Substitutions in a minibinder against a glycosyltransferase 2-like protein

A single tryptophan stands out among the many arginines of the binding site on this target, a glycosyltransferase 2-like domain-containing protein from Xanthomonadaceae. All structures and outcomes here are computed by a structure prediction model, not measured, and real binding may differ.

Target sequence: MSAPLPLSGVVITRNEADRIGRCLDSMRGLCAELLVVDSGSTDDTVAVATAHGARVVHQDWLGYAAQKTFANTLAAHDWLLLLDADEWLSPGTADAIRALFSDGRVEQADAWLLTRRNRFLGHRLRGGEPMERLVRAGWRYLPSQVHERPDLAGKTVRALDADFEHDTSRSHAEHVAKLSRYAQLWAQQRAEAGKRAGALDGPLHAAAYLLKQYLLRGAFVDGAAGWRFHCAQAGYVLEKYRRLRALSRNL

Starting binder: DLQSELYRLYYDVKDEAYETGEYNDDYFNIWQGDFYYALRNKPLDDEALEKIIEIMKKYLKKLKKR

Here is the predicted structure of the unmutated complex.
């Protein structure tokens, strides 16, 4: 068992008692410090985080970018490992990070991309998302209430062949509800921009989505969970265009 | 370097997709997966990186027209 690296694990959280323990455990022993910034949990999140070795600091919610930037300023070490509370390191990633530090390669960049692997109903989906998760201290995010964007100006970014896991949603129902909200926002934005939809736009785009996923991208290797995921996504496409058509007809 | 430029451009595409409401579109998510393989399966030479950057710039231009 190797000694911890001079590395701070940094997590922002609210009401993640059921998930934060796994997040912190995946970094325990790798990071010399685990830092959690909590924005007002009403469940056992703080107690769970403390029990899993984290230093917990309270900060009222500032928005995603400002919250992450603030949390990063509290870290004690020159390198930060960033995870959301619903994320955890994949097997082998700690070893990849240790190797990066031990041979000095970590200094070749300001940020290292890890690959986020999305899980749906316990099943790992194909593909991944590159994200800057190993970064220098003081790493900042640009102000945004909708999403966070790293401040990449003047930064050198390299990829590390290492994964981390992400729970996309706690349940199928939660996932569908989230997609319905996104469909409503999408339709409102496009209607305000003067876009319109015909009766066949939804069905044709949904069919095209499923065809692309199953015939061109090989989504059939994701099994029954993959089918459920992509059916929910196709439903989202249908709802997007149905809502846009309804808004466009009422204008 | 070109790798860093590619990642900055990737975020420009994400930001534009967000502002037009396309960020949660599955076409964008599939394209994001292709970008993942381009960055992870180095070494890409400078010529390959420049071609990918050109493709992403064209896609960004299309998003801005929506």
């Amino acid at each position: 068992m190797s000694a911890p690296l001079p590395l701070s694990g940094v997590v922002i959280t609210r009401n993640e008692a059921d998930r934060i323990g796994r997040c912190l455990d995946s970094m325990r022993g790798l990071c010399a410090e685990l830092l959690v910034v909590d924005s007002g949990s009403t469940d056992d999140t703080v107690a769970v985080a403390t029990a899993h070795g984290a230093r917990v600091v309270h900060q009222d919610w500032l928005g995603y970018a400002a919250q992450k930037t603030f949390a990063n300023t509290l870290a004690a070490h020159d390198w930060l490992l960033l995870l959301d509370a619903d994320e955890w390191l994949s097997p082998g990633t700690a070893d990849a990070i240790r190797a990066l530090f031990s041979d000095g390669r970590v200094e070749q960049a300001d940020a290292w991309l890890l690959t986020r692997r999305n899980r749906f109903l316990g099943h790992r989906l194909r593909g991944g998302e590159p994200m800057e998760r190993l970064v220098r201290a003081g790493w900042r995010y640009l102000p945004s209430q909708v999403h966070e964007r790293p401040d990449l100006a003047g930064k050198t970014v390299r990829a590390l062949d290492a994964d981390f896991e992400h729970d996309t949603s706690r349940s199928h129902a939660e996932h569908v509800a989230k997609l319905s909200r996104y469909a409503q926002l999408w339709a409102q934005q496009r209607a305000e921009a003067g876009k319109r939809a015909g009766a066949l736009d939804g069905p044709l785009h949904a069919a095209a989505y499923l065809l692309k996923q199953y015939l061109l991208r090989g989504a059939f290797v994701d099994g029954a969970a993959g089918w459920r995921f992509h059916c929910a996504q196709a439903g989202y496409v249908l709802e997007k265009y149905r809502r846009l058509r309804a808004l466009s007809r009422n204008l | 370097d070109l790798q860093s430029e590619l990642y900055r451009l990737y975020y420009d595409v994400k930001d534009e997709a967000y502002e037009t409401g396309e960020y949660n579109d599955d076409y964008f998510n599939i394209w994001q997966g292709d970008f993942y393989y381009a960055l992870r399966n180095k070494p890409l030479d400078d010529e390959a990186l420049e071609k990918i950057i050109e493709i992403m710039k064209k896609y960004l231009k299309k998003l801005k027209k929506r």

Residues numbered up to 66 are the binder's, and those above 100 are the target's. Each mutant is compared with its parent, the best design so far.

Does Y11F+Y18N compromise binding? No, predicted binding is intact, and the parent stays. In the first helix, Phe11 still packs against Arg149, Pro150 and Leu152 but loses the hydrogen bonds to Glu132 and Arg149, which suggests these are dispensable. Asn18 keeps Val146 and trades His147 for Gln145.

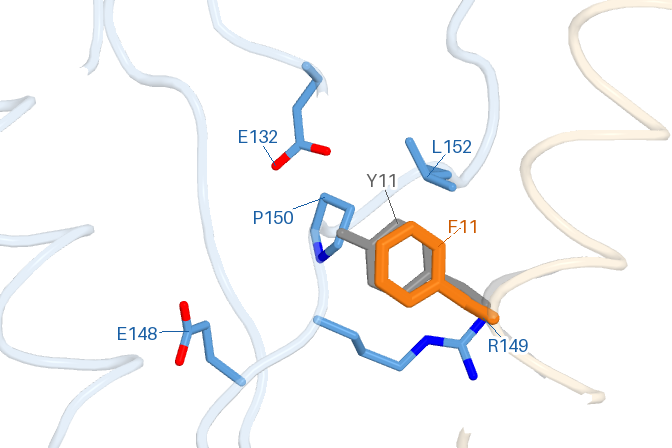
Y11F beside Glu132, Arg149, Pro150 and Leu152, with the old side chain gray, the new one orange and target residues blue. Dashes in these pictures mark polar contacts in a single prediction; a bond that most other predictions lack is treated as absent in the text.

If D26V+N29F were the only difference from the parent, would binding remain the same? No, it is predicted to increase, and this mutant becomes the parent. Neither new loop residue touches the target steadily, so any effect is probably indirect. Elsewhere, Tyr10 gains a hydrogen bond to Glu129, and Tyr18 moves from His147 to Gln145 and Tyr182.

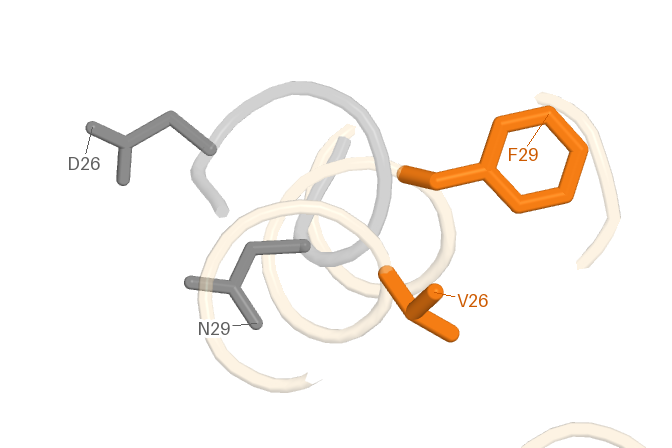
D26V+N29F, with the old binder laid onto the new pose and no target residue close enough to draw.

Would you keep or drop L39F? Either way, predicted binding hardly shifts, so the parent stays. In the second helix, the larger ring adds Leu113 and Ala159 to leucine's contact with Pro130. The nonpolar patch accommodates it, but the extra packing brings no evident gain.

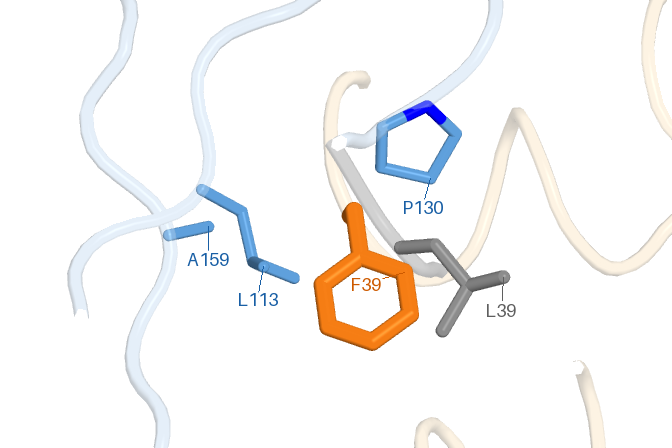
L39F beside Leu113, Pro130 and Ala159.

Up, down or flat: binding after S4G+D15N+N41M? Far down in the prediction, and the model cannot place the binder reliably. In the parent, Ser4 hydrogen-bonds to the Val157 backbone, Asp15 pairs with Arg149, and Asn41 rests on Asp161. Glycine removes a hydroxyl and asparagine a charge, but their effects cannot be separated here.

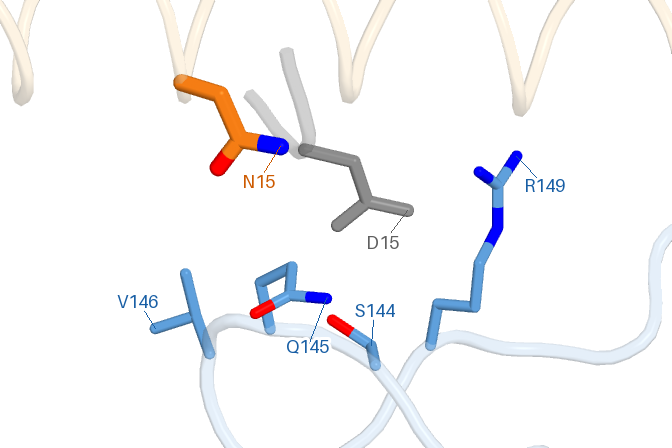
D15N near Ser144 and Arg149, with the mutant laid onto the parent's pose.

Can you tell whether D1M+E19Y+R66Y damages the interface? Yes, modelled binding suffers badly. Met1 loses the salt bridge to Arg158, Tyr19 leaves Gln145, and Ser4 loses its bond to Val157. Tyr66 replaces a like-charge encounter with Arg190 by packing on Gln189, Arg190 and Lys195, apparently too little to compensate.

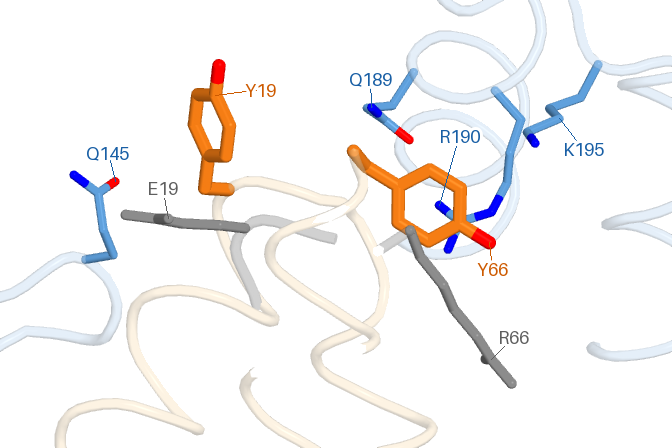
R66Y and E19Y with Gln145, Gln189, Arg190 and Lys195.

Is binding compromised by S4I+G21Y+I30Q? Yes, severely in the prediction, which yields no trustworthy pose. Isoleucine cannot make Ser4's side-chain hydrogen bond, and tyrosine may crowd the loop where Gly21 grazes Trp186 and Tyr236. Ile30 has no stable contact to lose. No single culprit is established.

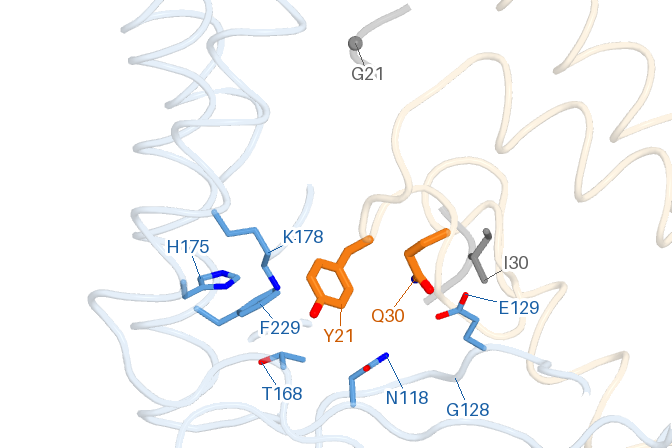
G21Y and I30Q laid onto the parent's pose, with target residues including Asn118, Glu129 and Lys178.

With L39I+K42Y as the only difference, would binding stay the same? No, it is expected to decrease. Ile39 loses Pro130, perhaps because its branched shape reaches less well than leucine or phenylalanine. Position 42 makes no lasting contact either way, while Tyr7 loses its hydrogen bonds to Glu132.

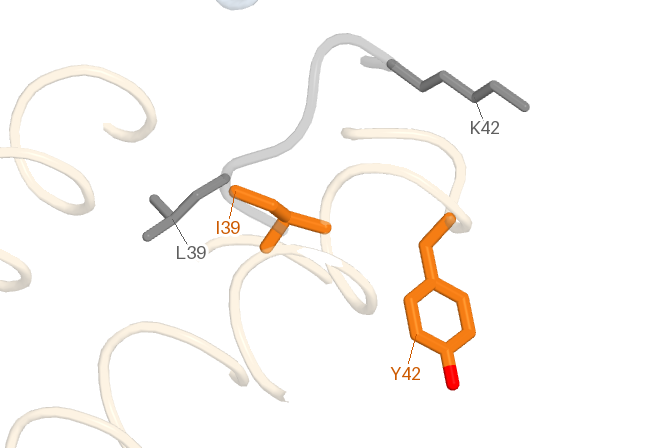
L39I+K42Y, with the old binder laid onto the new pose and no target residue within drawing range.

Is D15Q+E22Y one to keep or drop? Either would do, as computed binding is about level, and the parent stays. Gln15 exchanges the Arg149 salt bridge for a hydrogen bond to Ser144. Tyr22 gives up its charge pairing with Arg190 but packs against it and Trp186. Both bridges seem replaceable when other contacts form.

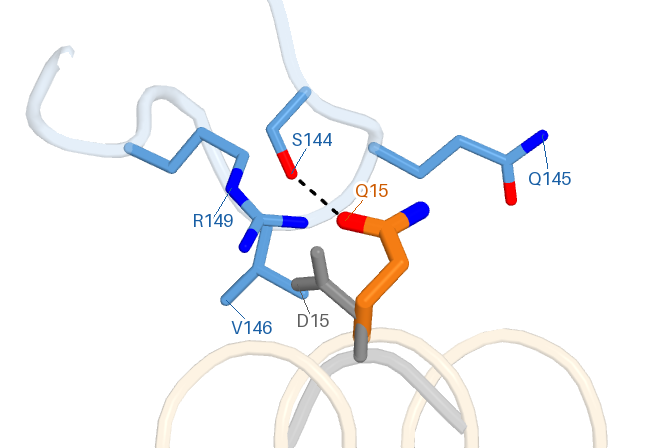
D15Q beside Ser144, Gln145, Val146 and Arg149.

Does binding go up, down or stay flat after D25L+L39E+R40V? Sharply down, the model predicts. Leu25 and Val40 lose salt bridges to Lys240 and Asp161, respectively, and Glu39 leaves Pro130 as the binder shifts. Removing two charge pairs while putting an acid at a nonpolar contact plausibly explains the loss.

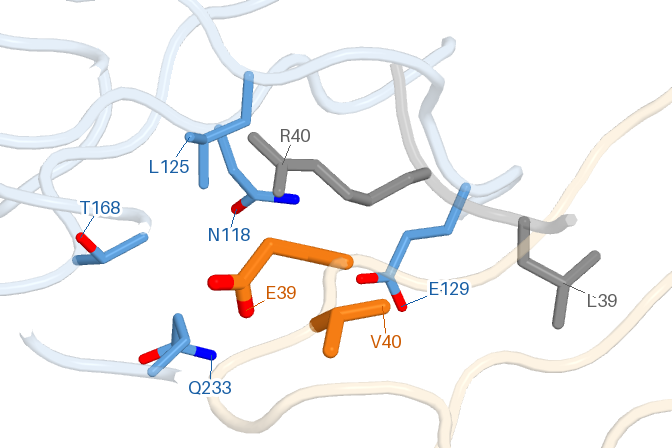
L39E and R40V near Asn118, Leu125, Thr168 and Gln233, with the old binder laid onto the new pose.

Does S4F+R40K damage the interface? Yes, predicted binding falls steeply. Lys40 keeps the Asp161 bridge and adds Asp163. Phe4 packs on Leu152 but loses the Val157 hydrogen bond, and Asp1 parts from Arg158. All three replacements of Ser4 accompany large losses, which implicates it, although none is tested alone.

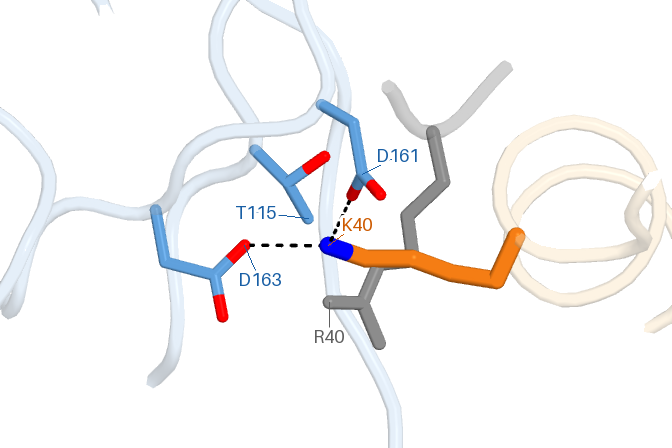
R40K with Thr115, Asp161 and Asp163, the old binder laid onto the new pose.

Does Y7V+N24H+K42H compromise binding? Yes, predicted binding weakens. Tyr7 packs among Leu113, Leu152 and Val157 and hydrogen-bonds to the side chain and backbone of Glu132. The shorter valine retains only Val157, the likeliest cause. His24 trades Tyr182 for Gln233, and His42 holds no contact.

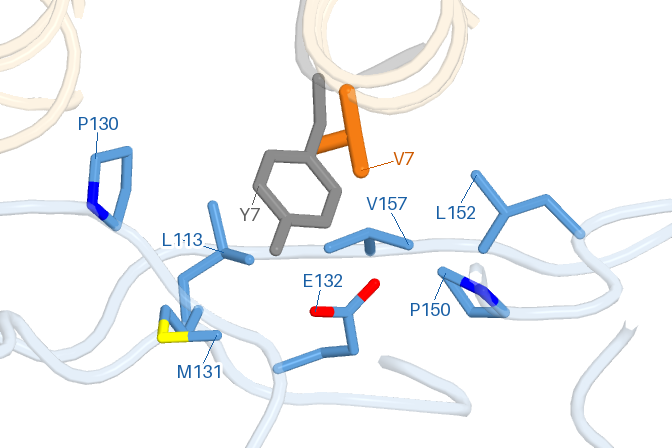
Y7V among Leu113, Glu132, Leu152 and Val157.

If only Y11Q differed, would binding remain the same? No, it is computed to increase, making this the parent. Gln11 still packs on Arg149 and Pro150, and a hydrogen bond from its backbone to Arg149 replaces tyrosine's bond to Glu132. Tyr18 returns to His147. A slimmer, flexible side chain may seat the helix better than either aromatic ring.

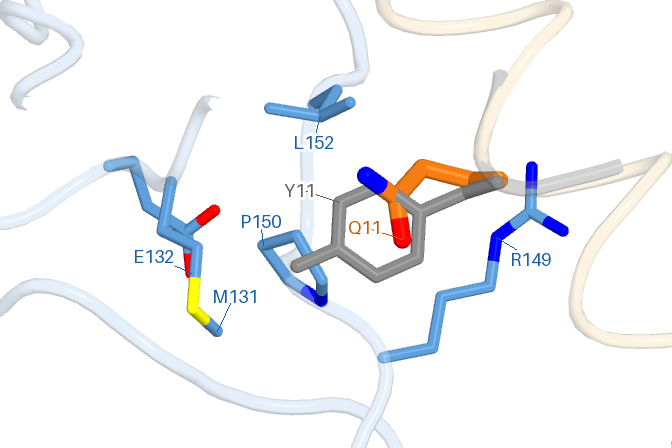
Y11Q beside Glu132, Arg149 and Pro150.

Would you keep or drop T20K+V26D+I30D? Keep it as the parent, since predicted binding improves. The pose shifts, and Asp30, where isoleucine only brushed Gly128, bridges Lys212 and Arg217 and hydrogen-bonds to Gln213. An acid seems well matched to that basic patch. The restored Asp26 bonds to Asn118, and Lys20 packs on Arg190 in place of a backbone hydrogen bond, so the credit cannot be assigned.

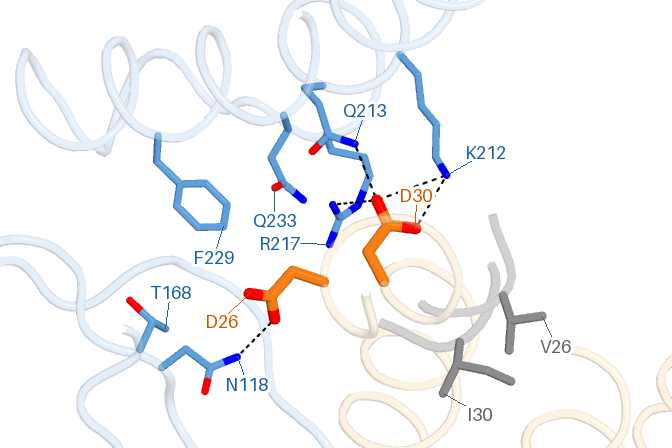
I30D and V26D with Asn118, Lys212, Gln213 and Arg217, the old binder laid onto the new pose.

Up, down or flat: binding after Y10F? Down by a wide margin in the model. Removing just the hydroxyl costs the hydrogen bond to Glu129, and the ring leaves Pro130. The binder shifts and Lys14 loses its own bridge to Glu129, so the hydroxyl probably helps position the first helix.

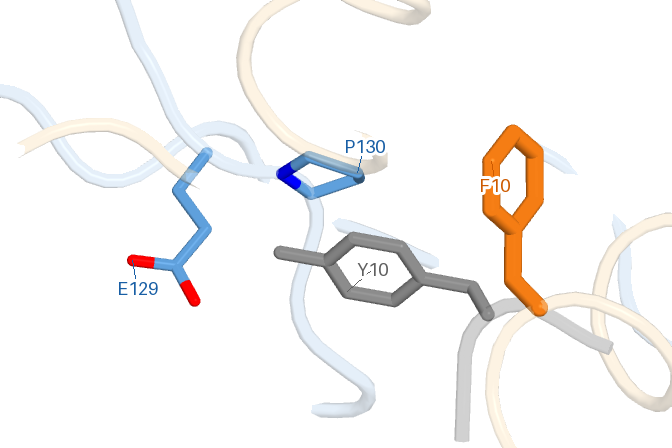
Y10F beside Glu129 and Pro130.

Can you tell whether Y10F+N24D damages the interface? Yes, binding is again expected to suffer greatly. Asp24 leaves Tyr182, Gln233 and Tyr236 for a salt bridge to Lys240 and a hydrogen bond to Tyr241. These bring no rescue in the shifted pose, where both Phe10 and Lys14 lack their links to Glu129.

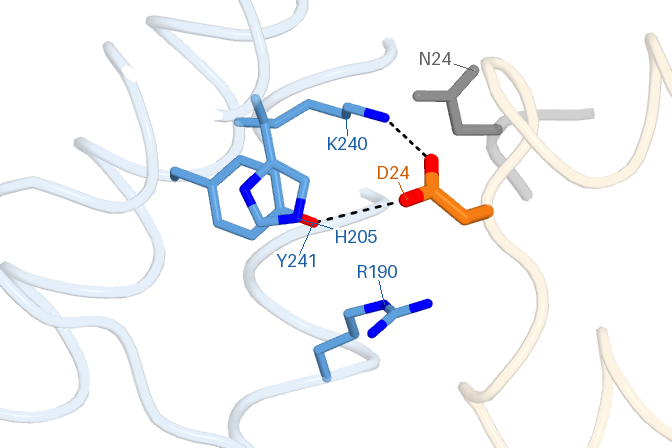
N24D near Lys240 and Tyr241, with the old binder laid onto the new pose.

Is binding compromised by G33E+L39F? No, it is predicted to strengthen, and this mutant becomes the parent. Where glycine merely skims Gly128, Glu33 bridges Arg126 and Arg217. Phe39 reaches Leu113, Pro130 and Ala159, which the parent's leucine does not hold. L39F alone was neutral earlier, hinting that the acid matters more, but both parent and pose have changed.

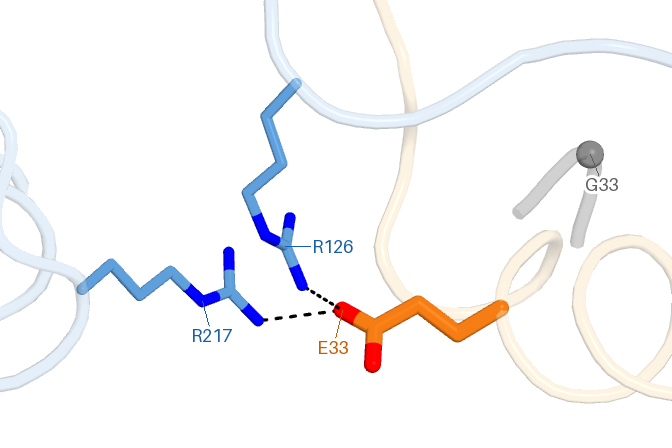
G33E with Arg126 and Arg217, the old binder laid onto the new pose.

With Y27D as the only difference, would binding stay the same? No, it is predicted to drop heavily. The loop's Tyr27 packs against Tyr209, Phe229 and Gln233, and aspartate keeps none of these contacts. Tyr23 also loses its bonds to Arg116 and Glu129. A small acid seems ill suited to this largely aromatic surface.

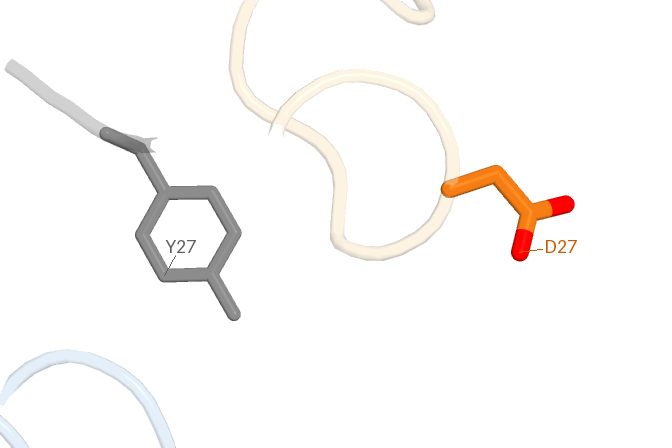
Y27D, with the old binder laid onto the new pose and no target residue near enough to show.

The best design carries Y11Q+T20K+N29F+I30D+G33E+L39F. It is predicted to bind far better than the start, with a confidently modelled interface.

Final binder: DLQSELYRLYQDVKDEAYEKGEYNDDYFFDWQEDFYYAFRNKPLDDEALEKIIEIMKKYLKKLKKR

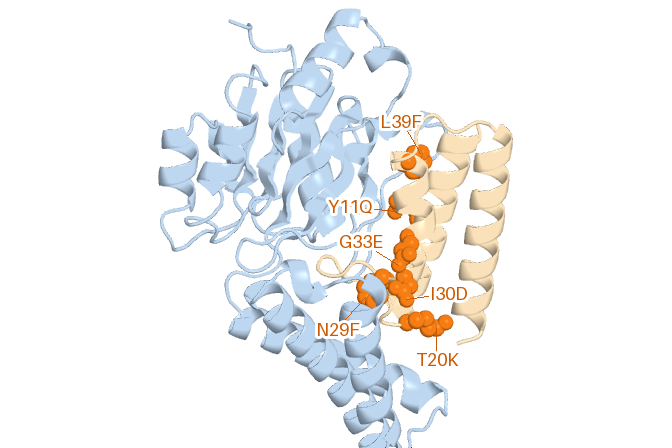
The final complex, with the target pale blue, the binder pale orange and the changed side chains as orange spheres.

The predictions favor tyrosine at binder position 10, to hydrogen-bond to Glu129, and at 27, to cover Tyr209 and Phe229. They also favor glutamine over tyrosine at 11. Single substitutions support those three choices. Combined substitutions suggest keeping Ser4 against the Val157 backbone and Tyr7 against Glu132 and its nonpolar neighbors. They also suggest acids at 30 and 33 for the basic patch of Arg126, Lys212 and Arg217, and leucine or phenylalanine at 39 near Pro130. The changes to avoid are removing the hydroxyl at 4 or 10, shrinking the tyrosine at 7 or 27, and placing an acid where the target offers a nonpolar surface.